The target is phospholipase A2 from Apis dorsata.

Target sequence: IIYPGTLWCGHGNVSSSPDELGRFKHTDSCCRSHDMCPDVMSAGESKHGLTNTASHTRLSCDCDDKFYDCLKNSSDTISSYFVGEMYFNILDTKCYKLEHPVTGCGKRTEGRCLNYTVDKSKPKVYQWFDLRKY

Starting binder sequence: SKYERLLKRLIKRAENGEVSEELLGEFLIALFFFEQEIEEATRNGLITEEEKEKAYEFADKGNEAAEKVLKKLRQ

Modelled complex:
Amino acid sequence: IIYPGTLWCGHGNVSSSPDELGRFKHTDSCCRSHDMCPDVMSAGESKHGLTNTASHTRLSCDCDDKFYDCLKNSSDTISSYFVGEMYFNILDTKCYKLEHPVTGCGKRTEGRCLNYTVDKSKPKVYQWFDLRKY
Amino acid sequence: SKYERLLKRLIKRAENGEVSEELLGEFLIALFFFEQEIEEATRNGLITEEEKEKAYEFADKGNEAAEKVLKKLRQ
Repeated sequence: IIYPGTLWCGHGNVSSSPDELGRFKHTDSCCRSHDMCPDVMSAGESKHGLTNTASHTRLSCDCDDKFYDCLKNSSDTISSYFVGEMYFNILDTKCYKLEHPVTGCGKRTEGRCLNYTVDKSKPKVYQWFDLRKY
Repeated sequence: SKYERLLKRLIKRAENGEVSEELLGEFLIALFFFEQEIEEATRNGLITEEEKEKAYEFADKGNEAAEKVLKKLRQ
């Protein structure tokens, strides 16, 4: 399922070329860049000492953070809001990055950690992190 | 279509000053399915290019109205 007016926003893509965008060009450009993330884990894949147990692809936090900011700055306001709401709030996925071992959560809202506590005395390791609410 | 009529009612509610998360949610759903109808009708050869252009112009008005509601909610 792909958001109407986009080629890249959803499961898979329907573009005939990497340069083609739908009529909501700003939203779709954000989705294209997100789809082209160089560091991903497919459903069930193990990478960096982690296993993606979700039924969908999970990405590095760098890619998801860039996606969030891209959608927030998009001039296609409604399509970007819809896509951001679906990906960040409703899909409820996680991203991965290198960080000192997490020891707990300083602030939590709606089941998500807003502020992680870490053990800075230990080396950074790949871990799963909650996404920001959109 | 029913989504076109729904969008017309939603635009009028927004023009009458209604600002709510419920109204925004109704806009999001109506716009999603209306845009999908345009794409499906185009794919199936059911509308002319002129009809398609006019449908997208109306969708743009719906998007504009929804954007105003969203911006007021974010103030």

All structures and binding effects described here are computed, not measured.

## Variant 1

Y56Q and D60Q, both in the binder's helix 3, are together predicted to be strongly deleterious. In the starting design, Y56 lies against target R23 while D60 forms a salt bridge with it. Two glutamines offer that arginine neither a ring nor a negative charge, which may be why no reliable binding mode emerges. The starting design remains the parent sequence, the base for further substitutions.

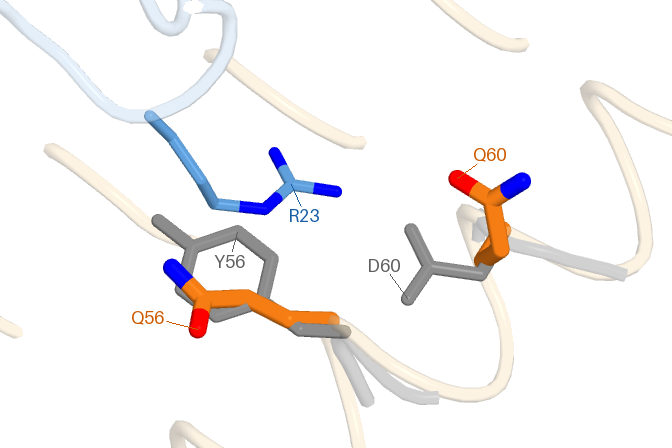
Y56Q and D60Q beside target R23, with old side chains in gray, new ones in orange and the target residue in blue. Here and below, any dashes link polar atoms that lie close in one sampled model; the description keeps to bonds found in a majority of the models.

## Variant 2

For K54A and E67A in helix 3, the predicted effect is positive. Position 54 makes no lasting target contact either way, and A67 still rests on target T77 without the glutamate's hydrogen bond. That bond appears dispensable, and alanine's preference for helices may help at either site. Both substitutions enter the parent sequence.

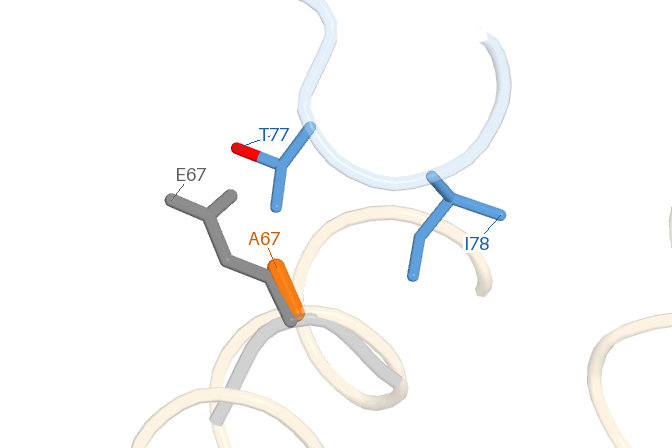
E67A with target T77 and I78.

## Variant 3

N63Q and R74Q, also in helix 3, are predicted to be beneficial. N63 only grazes target R23, F24 and I78, whereas the longer glutamine settles against F24. R74Q removes a positive charge near target K72. Better packing, less repulsion or both could explain the gain, and both substitutions are kept.

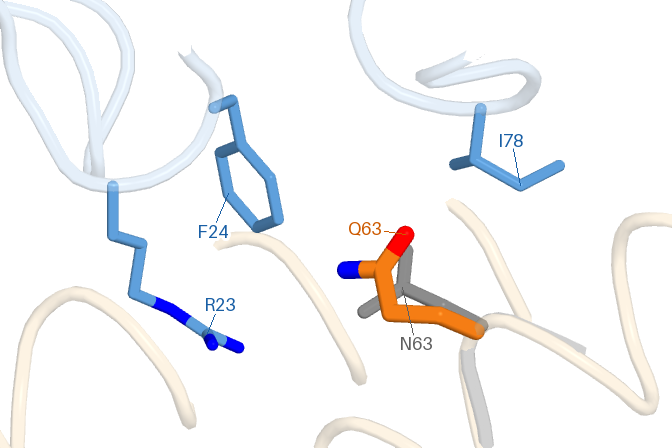
N63Q among target R23, F24 and I78.

## Variant 4

Combining Y56E with A67F has a large negative predicted effect, and neither is kept. The binder loses its ring against target R23, gains a bulky one where alanine meets target T77, and cannot be placed with confidence. Glutamate might seem a natural partner for arginine, but it could also repel the binder's nearby D60.

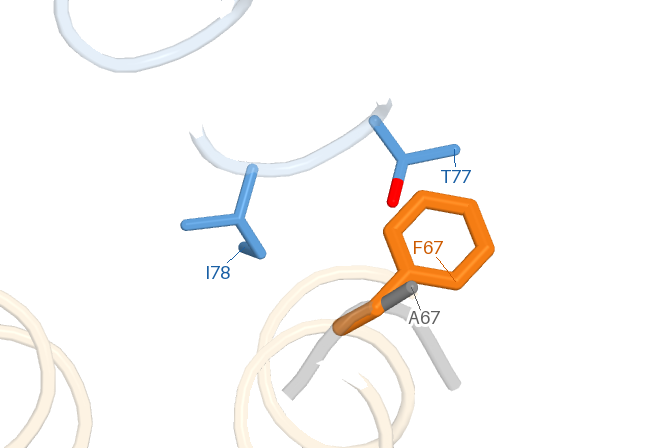
A67F beside target T77 and I78.

## Variant 5

In helix 2, E26Q and Q36R are predicted to be neutral, so the parent sequence stands. Position 26 has no stable target contact, and arginine at 36 leans on target P4 as glutamine does. The contact probably relies on the aliphatic stem that both side chains share.

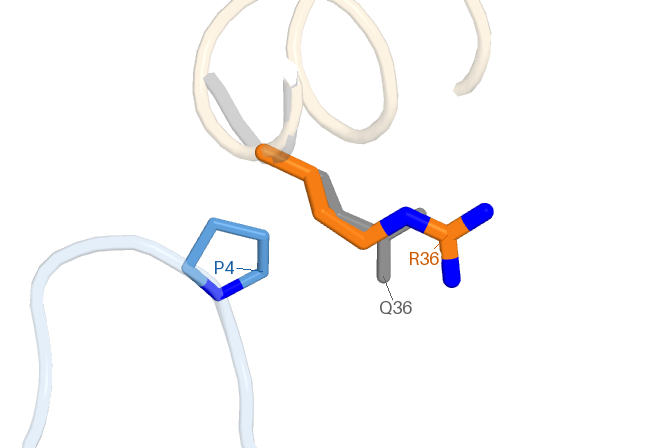
Q36R next to target P4.

## Variant 6

F32V, E39F, Y56F and G62A are predicted to be highly deleterious as a set and are discarded. In the parent sequence, F32 covers target I1, Y3, P4 and F82, and E39 hydrogen-bonds to the backbone of target G5. Valine is probably too short for the first role, and phenylalanine cannot fill the second. No dependable pose remains, and the contributions of Y56F, by target R23, and G62A, outside the interface, cannot be separated.

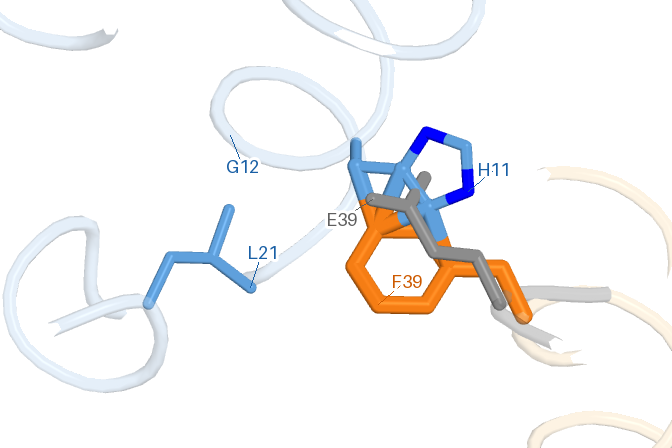
E39F with target H11, G12 and L21, the old binder overlaid on the new pose.

## Variant 7

The predicted effect of Y56V with A67W is strongly negative, and the pair is dropped. Valine lacks the flat face that tyrosine presents to target R23, while tryptophan may crowd target T77. Either could account for the binder's uncertain placement.

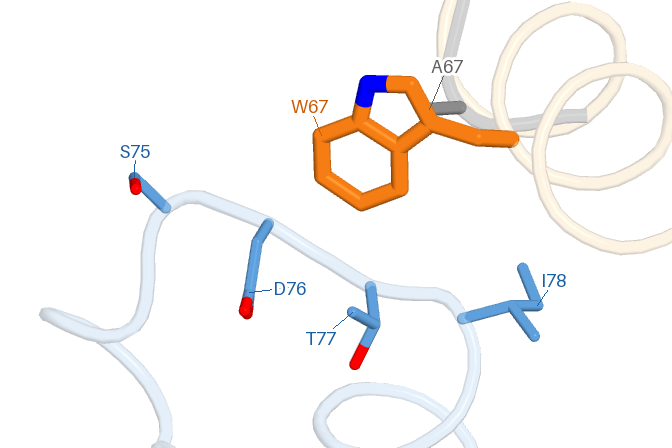
A67W near target S75, D76, T77 and I78.

## Variant 8

Q63N and A67E restore two starting residues and are predicted to be deleterious. The shorter asparagine gives up the packing against target F24. E67 regains its hydrogen bond to target T77 and binder L70 picks up target I78, apparently without compensating. The parent sequence keeps Q63 and A67.

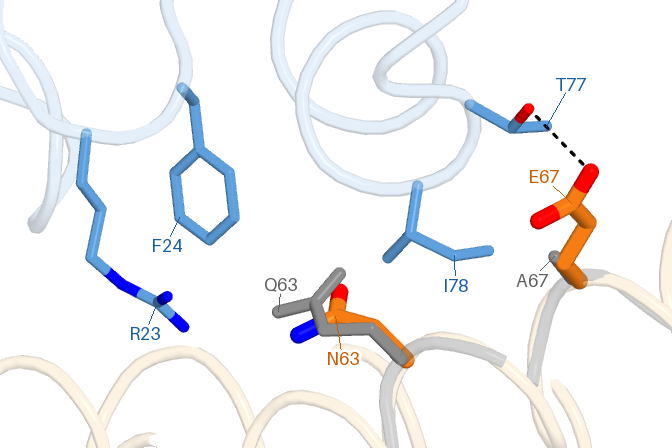
A67E and Q63N with target R23, F24, T77 and I78.

## Variant 9

Y56E, A66V, A67H and L70V together have a large negative predicted effect and are set aside. In the parent sequence, these helix 3 positions meet target R23, I78, T77 and Y81, respectively. The variant has no well-defined pose, plausibly because so much of that face is reshaped and valine suits helices poorly.

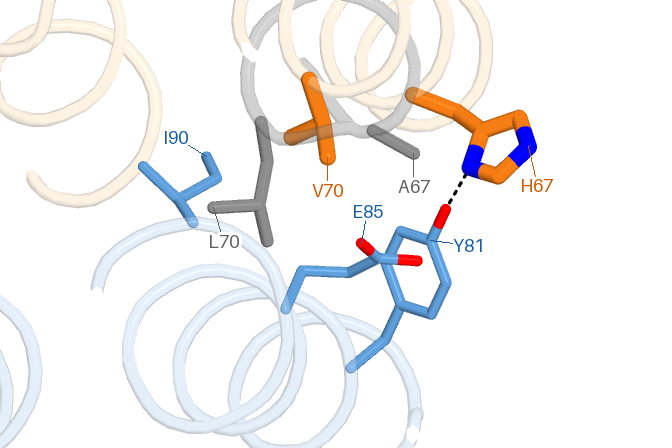
A67H and L70V with target Y81, E85 and I90, the old binder superimposed on the new pose.

## Variant 10

L28R in helix 2 with K71L in helix 3 is predicted to be deleterious and is not adopted. L28 nestles among target I78, Y81 and F82, whereas arginine retains only F82 and adds a salt bridge to target E85. Nearby packing shifts: binder L24 trades target Y81 for F82, and binder F32 and E35 lose target F82 and P4, respectively. The salt bridge seems a poor exchange for disturbing this hydrophobic patch, although K71L also removes a glancing contact with target T77.

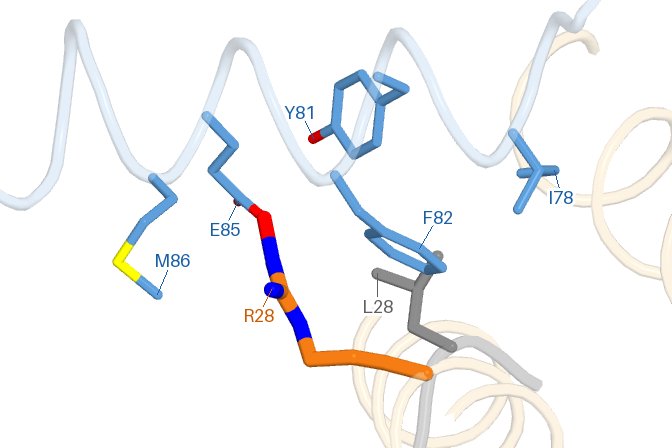
L28R among target I78, Y81, F82, E85 and M86.

## Variant 11

With Y56E and Q63V, the predicted effect is sharply negative, and the parent sequence is unchanged. The substitutions replace the side chains resting on target R23 and F24, and the binding mode becomes uncertain. Weakened packing along this target loop is a likely cause.

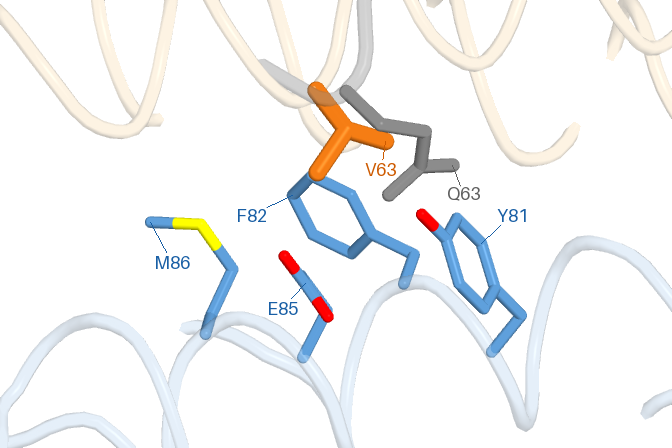
Q63V with target Y81, F82, E85 and M86, the old binder overlaid on the new pose.

## Variant 12

E21R and L31I in helix 2, with Y56H and A59S in helix 3, are predicted to be slightly beneficial. Histidine preserves a flat ring against target R23, and binder Q63 now also reaches target I78. R21 makes no lasting contact, I31 only brushes target Y3 and I78, and S59 stays at the margin of R23. The small gain cannot be assigned to any one substitution, and all four join the parent sequence.

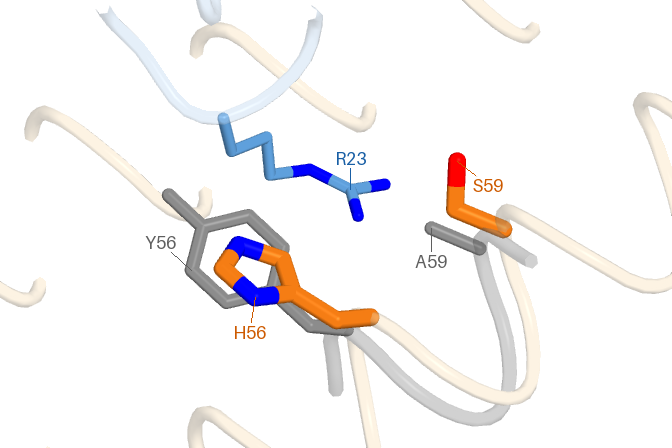
Y56H and A59S beside target R23.

## Variant 13

The reversions I31L and A67E are predicted to be neutral and are not carried forward. The hydrogen bond to target T77 returns, while binder Q63 loses its contact with target I78. These changes may offset each other, and alanine appears to have no decisive advantage over glutamate at 67.

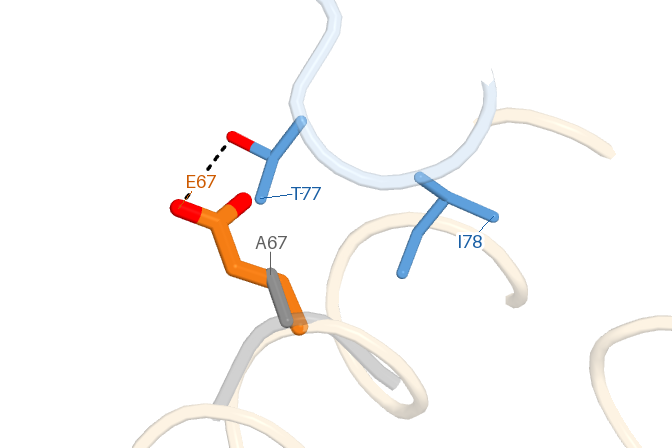
A67E next to target T77 and I78.

## Variant 14

F32T with E39F, both in helix 2, has a strongly negative predicted effect and is rejected. Threonine is unlikely to span target Y3, P4 and F82 as F32 does, and a phenylalanine side chain at 39 cannot hydrogen-bond to target G5. As in variant 6, changing both positions leaves no reliable pose.

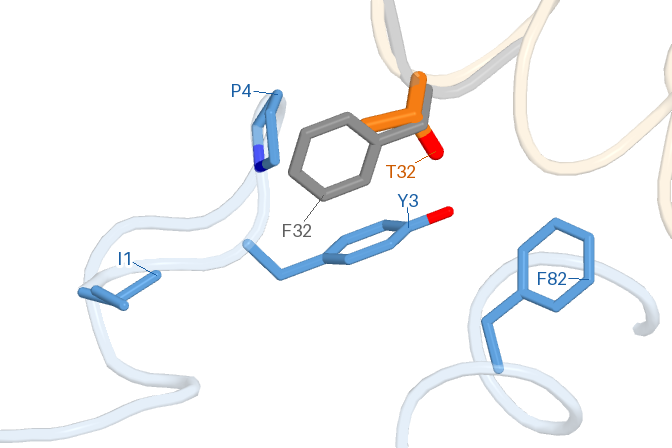
F32T with target I1, Y3, P4 and F82.

## Variant 15

H56R and D60Y are predicted to be highly deleterious, so the parent sequence stands. The pair puts a positive charge beside target R23 and removes the aspartate that pairs with it. Repulsion and the missing salt bridge could explain why the binder no longer docks convincingly.

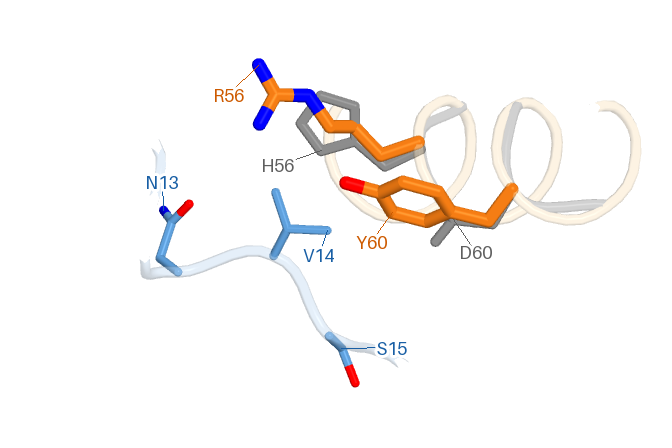
D60Y and H56R with target N13, V14 and S15, the old binder superimposed on the new pose.

## Variant 16

For L28F and E35W in helix 2, the predicted effect is large and negative, and neither is kept. In the parent sequence, L28 touches target Y81, while E35 lies against target P4 and F24 and forms a salt bridge with target R23. The larger rings may not fit, and tryptophan forfeits the charge pairing. The resulting pose is too uncertain to distinguish these causes.

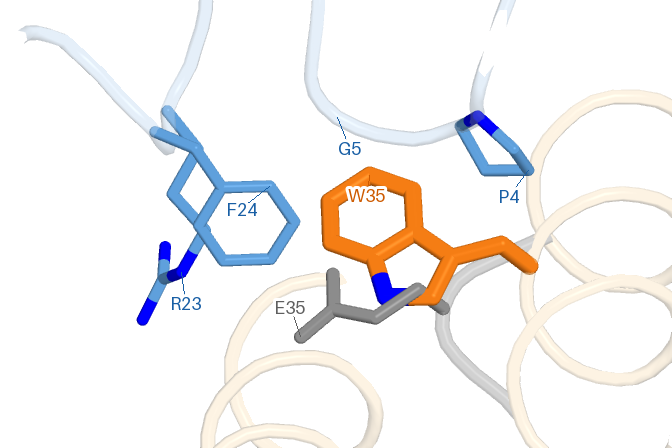
E35W among target P4, G5, R23 and F24.

## Variant 17

Pairing F32D with D60V is predicted to be strongly deleterious, and both are dropped. Aspartate brings a charge to the largely nonpolar patch of target Y3, P4 and F82, while valine removes an acid from target R23. Both sites appear chemically mismatched, and no trustworthy pose is found.

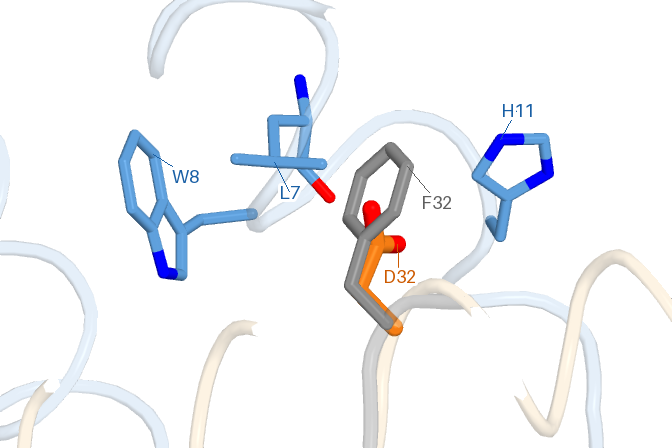
F32D with target L7, W8 and H11, the old binder overlaid on the new pose.

## Variant 18

I31L, Q36R, A54K and A67E have a slightly negative predicted effect and are not retained. As in variant 13, E67 hydrogen-bonds to target T77 and binder Q63 loses target I78. R36 keeps the contact with target P4, K54 stays off the interface, and binder L28 gains target F82. The contacts do not clearly explain the small decline.

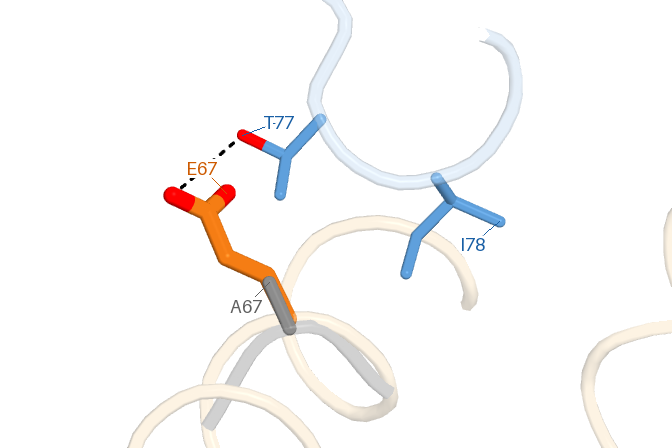
A67E beside target T77 and I78.

## What the predictions favor

The best design is variant 12, which carries E21R, L31I, K54A, Y56H, A59S, N63Q, E67A and R74Q. Relative to the start, their combined predicted effect is strongly positive, and the interface is modelled with confidence.

Final binder sequence: SKYERLLKRLIKRAENGEVSRELLGEFLIAIFFFEQEIEEATRNGLITEEEKEAAHEFSDKGQEAAAKVLKKLQQ

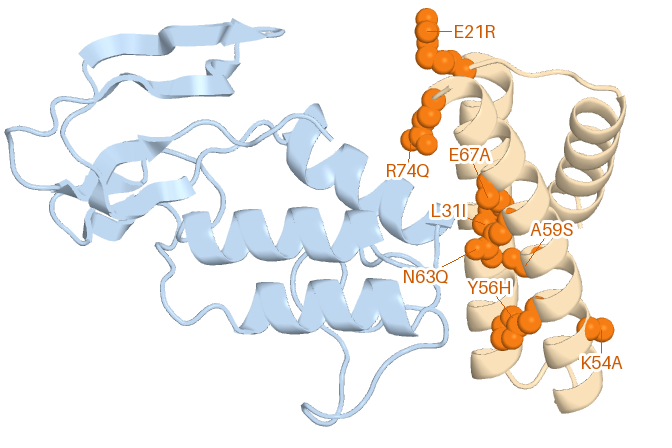
The final complex, with the target in pale blue, the binder in pale orange and side chains that differ from the start as orange spheres.

Every variant combines substitutions, so preferences at single positions are inferences. On binder helix 2, the predictions favor leucines at 24 and 28 against target Y81, and phenylalanine at 32 across target Y3, P4 and F82. They also favor glutamate at 39 for its hydrogen bond to the backbone of target G5, while position 36 appears to accept glutamine or arginine.

Target R23 is best served by acids at binder positions 35 and 60, with histidine or tyrosine at 56. Further along helix 3, the favored residues are glutamine at 63 to reach target F24 and I78, alanine at 66 against I78, and leucine at 70 against target Y81. Alanine suffices at 67 beside target T77, where glutamate can also be tolerated.

The predictions argue against charged residues at binder positions 28 and 32, bulky rings at 35, 39 and 67, and any combination that strips target R23 of an acidic partner or its neighboring ring.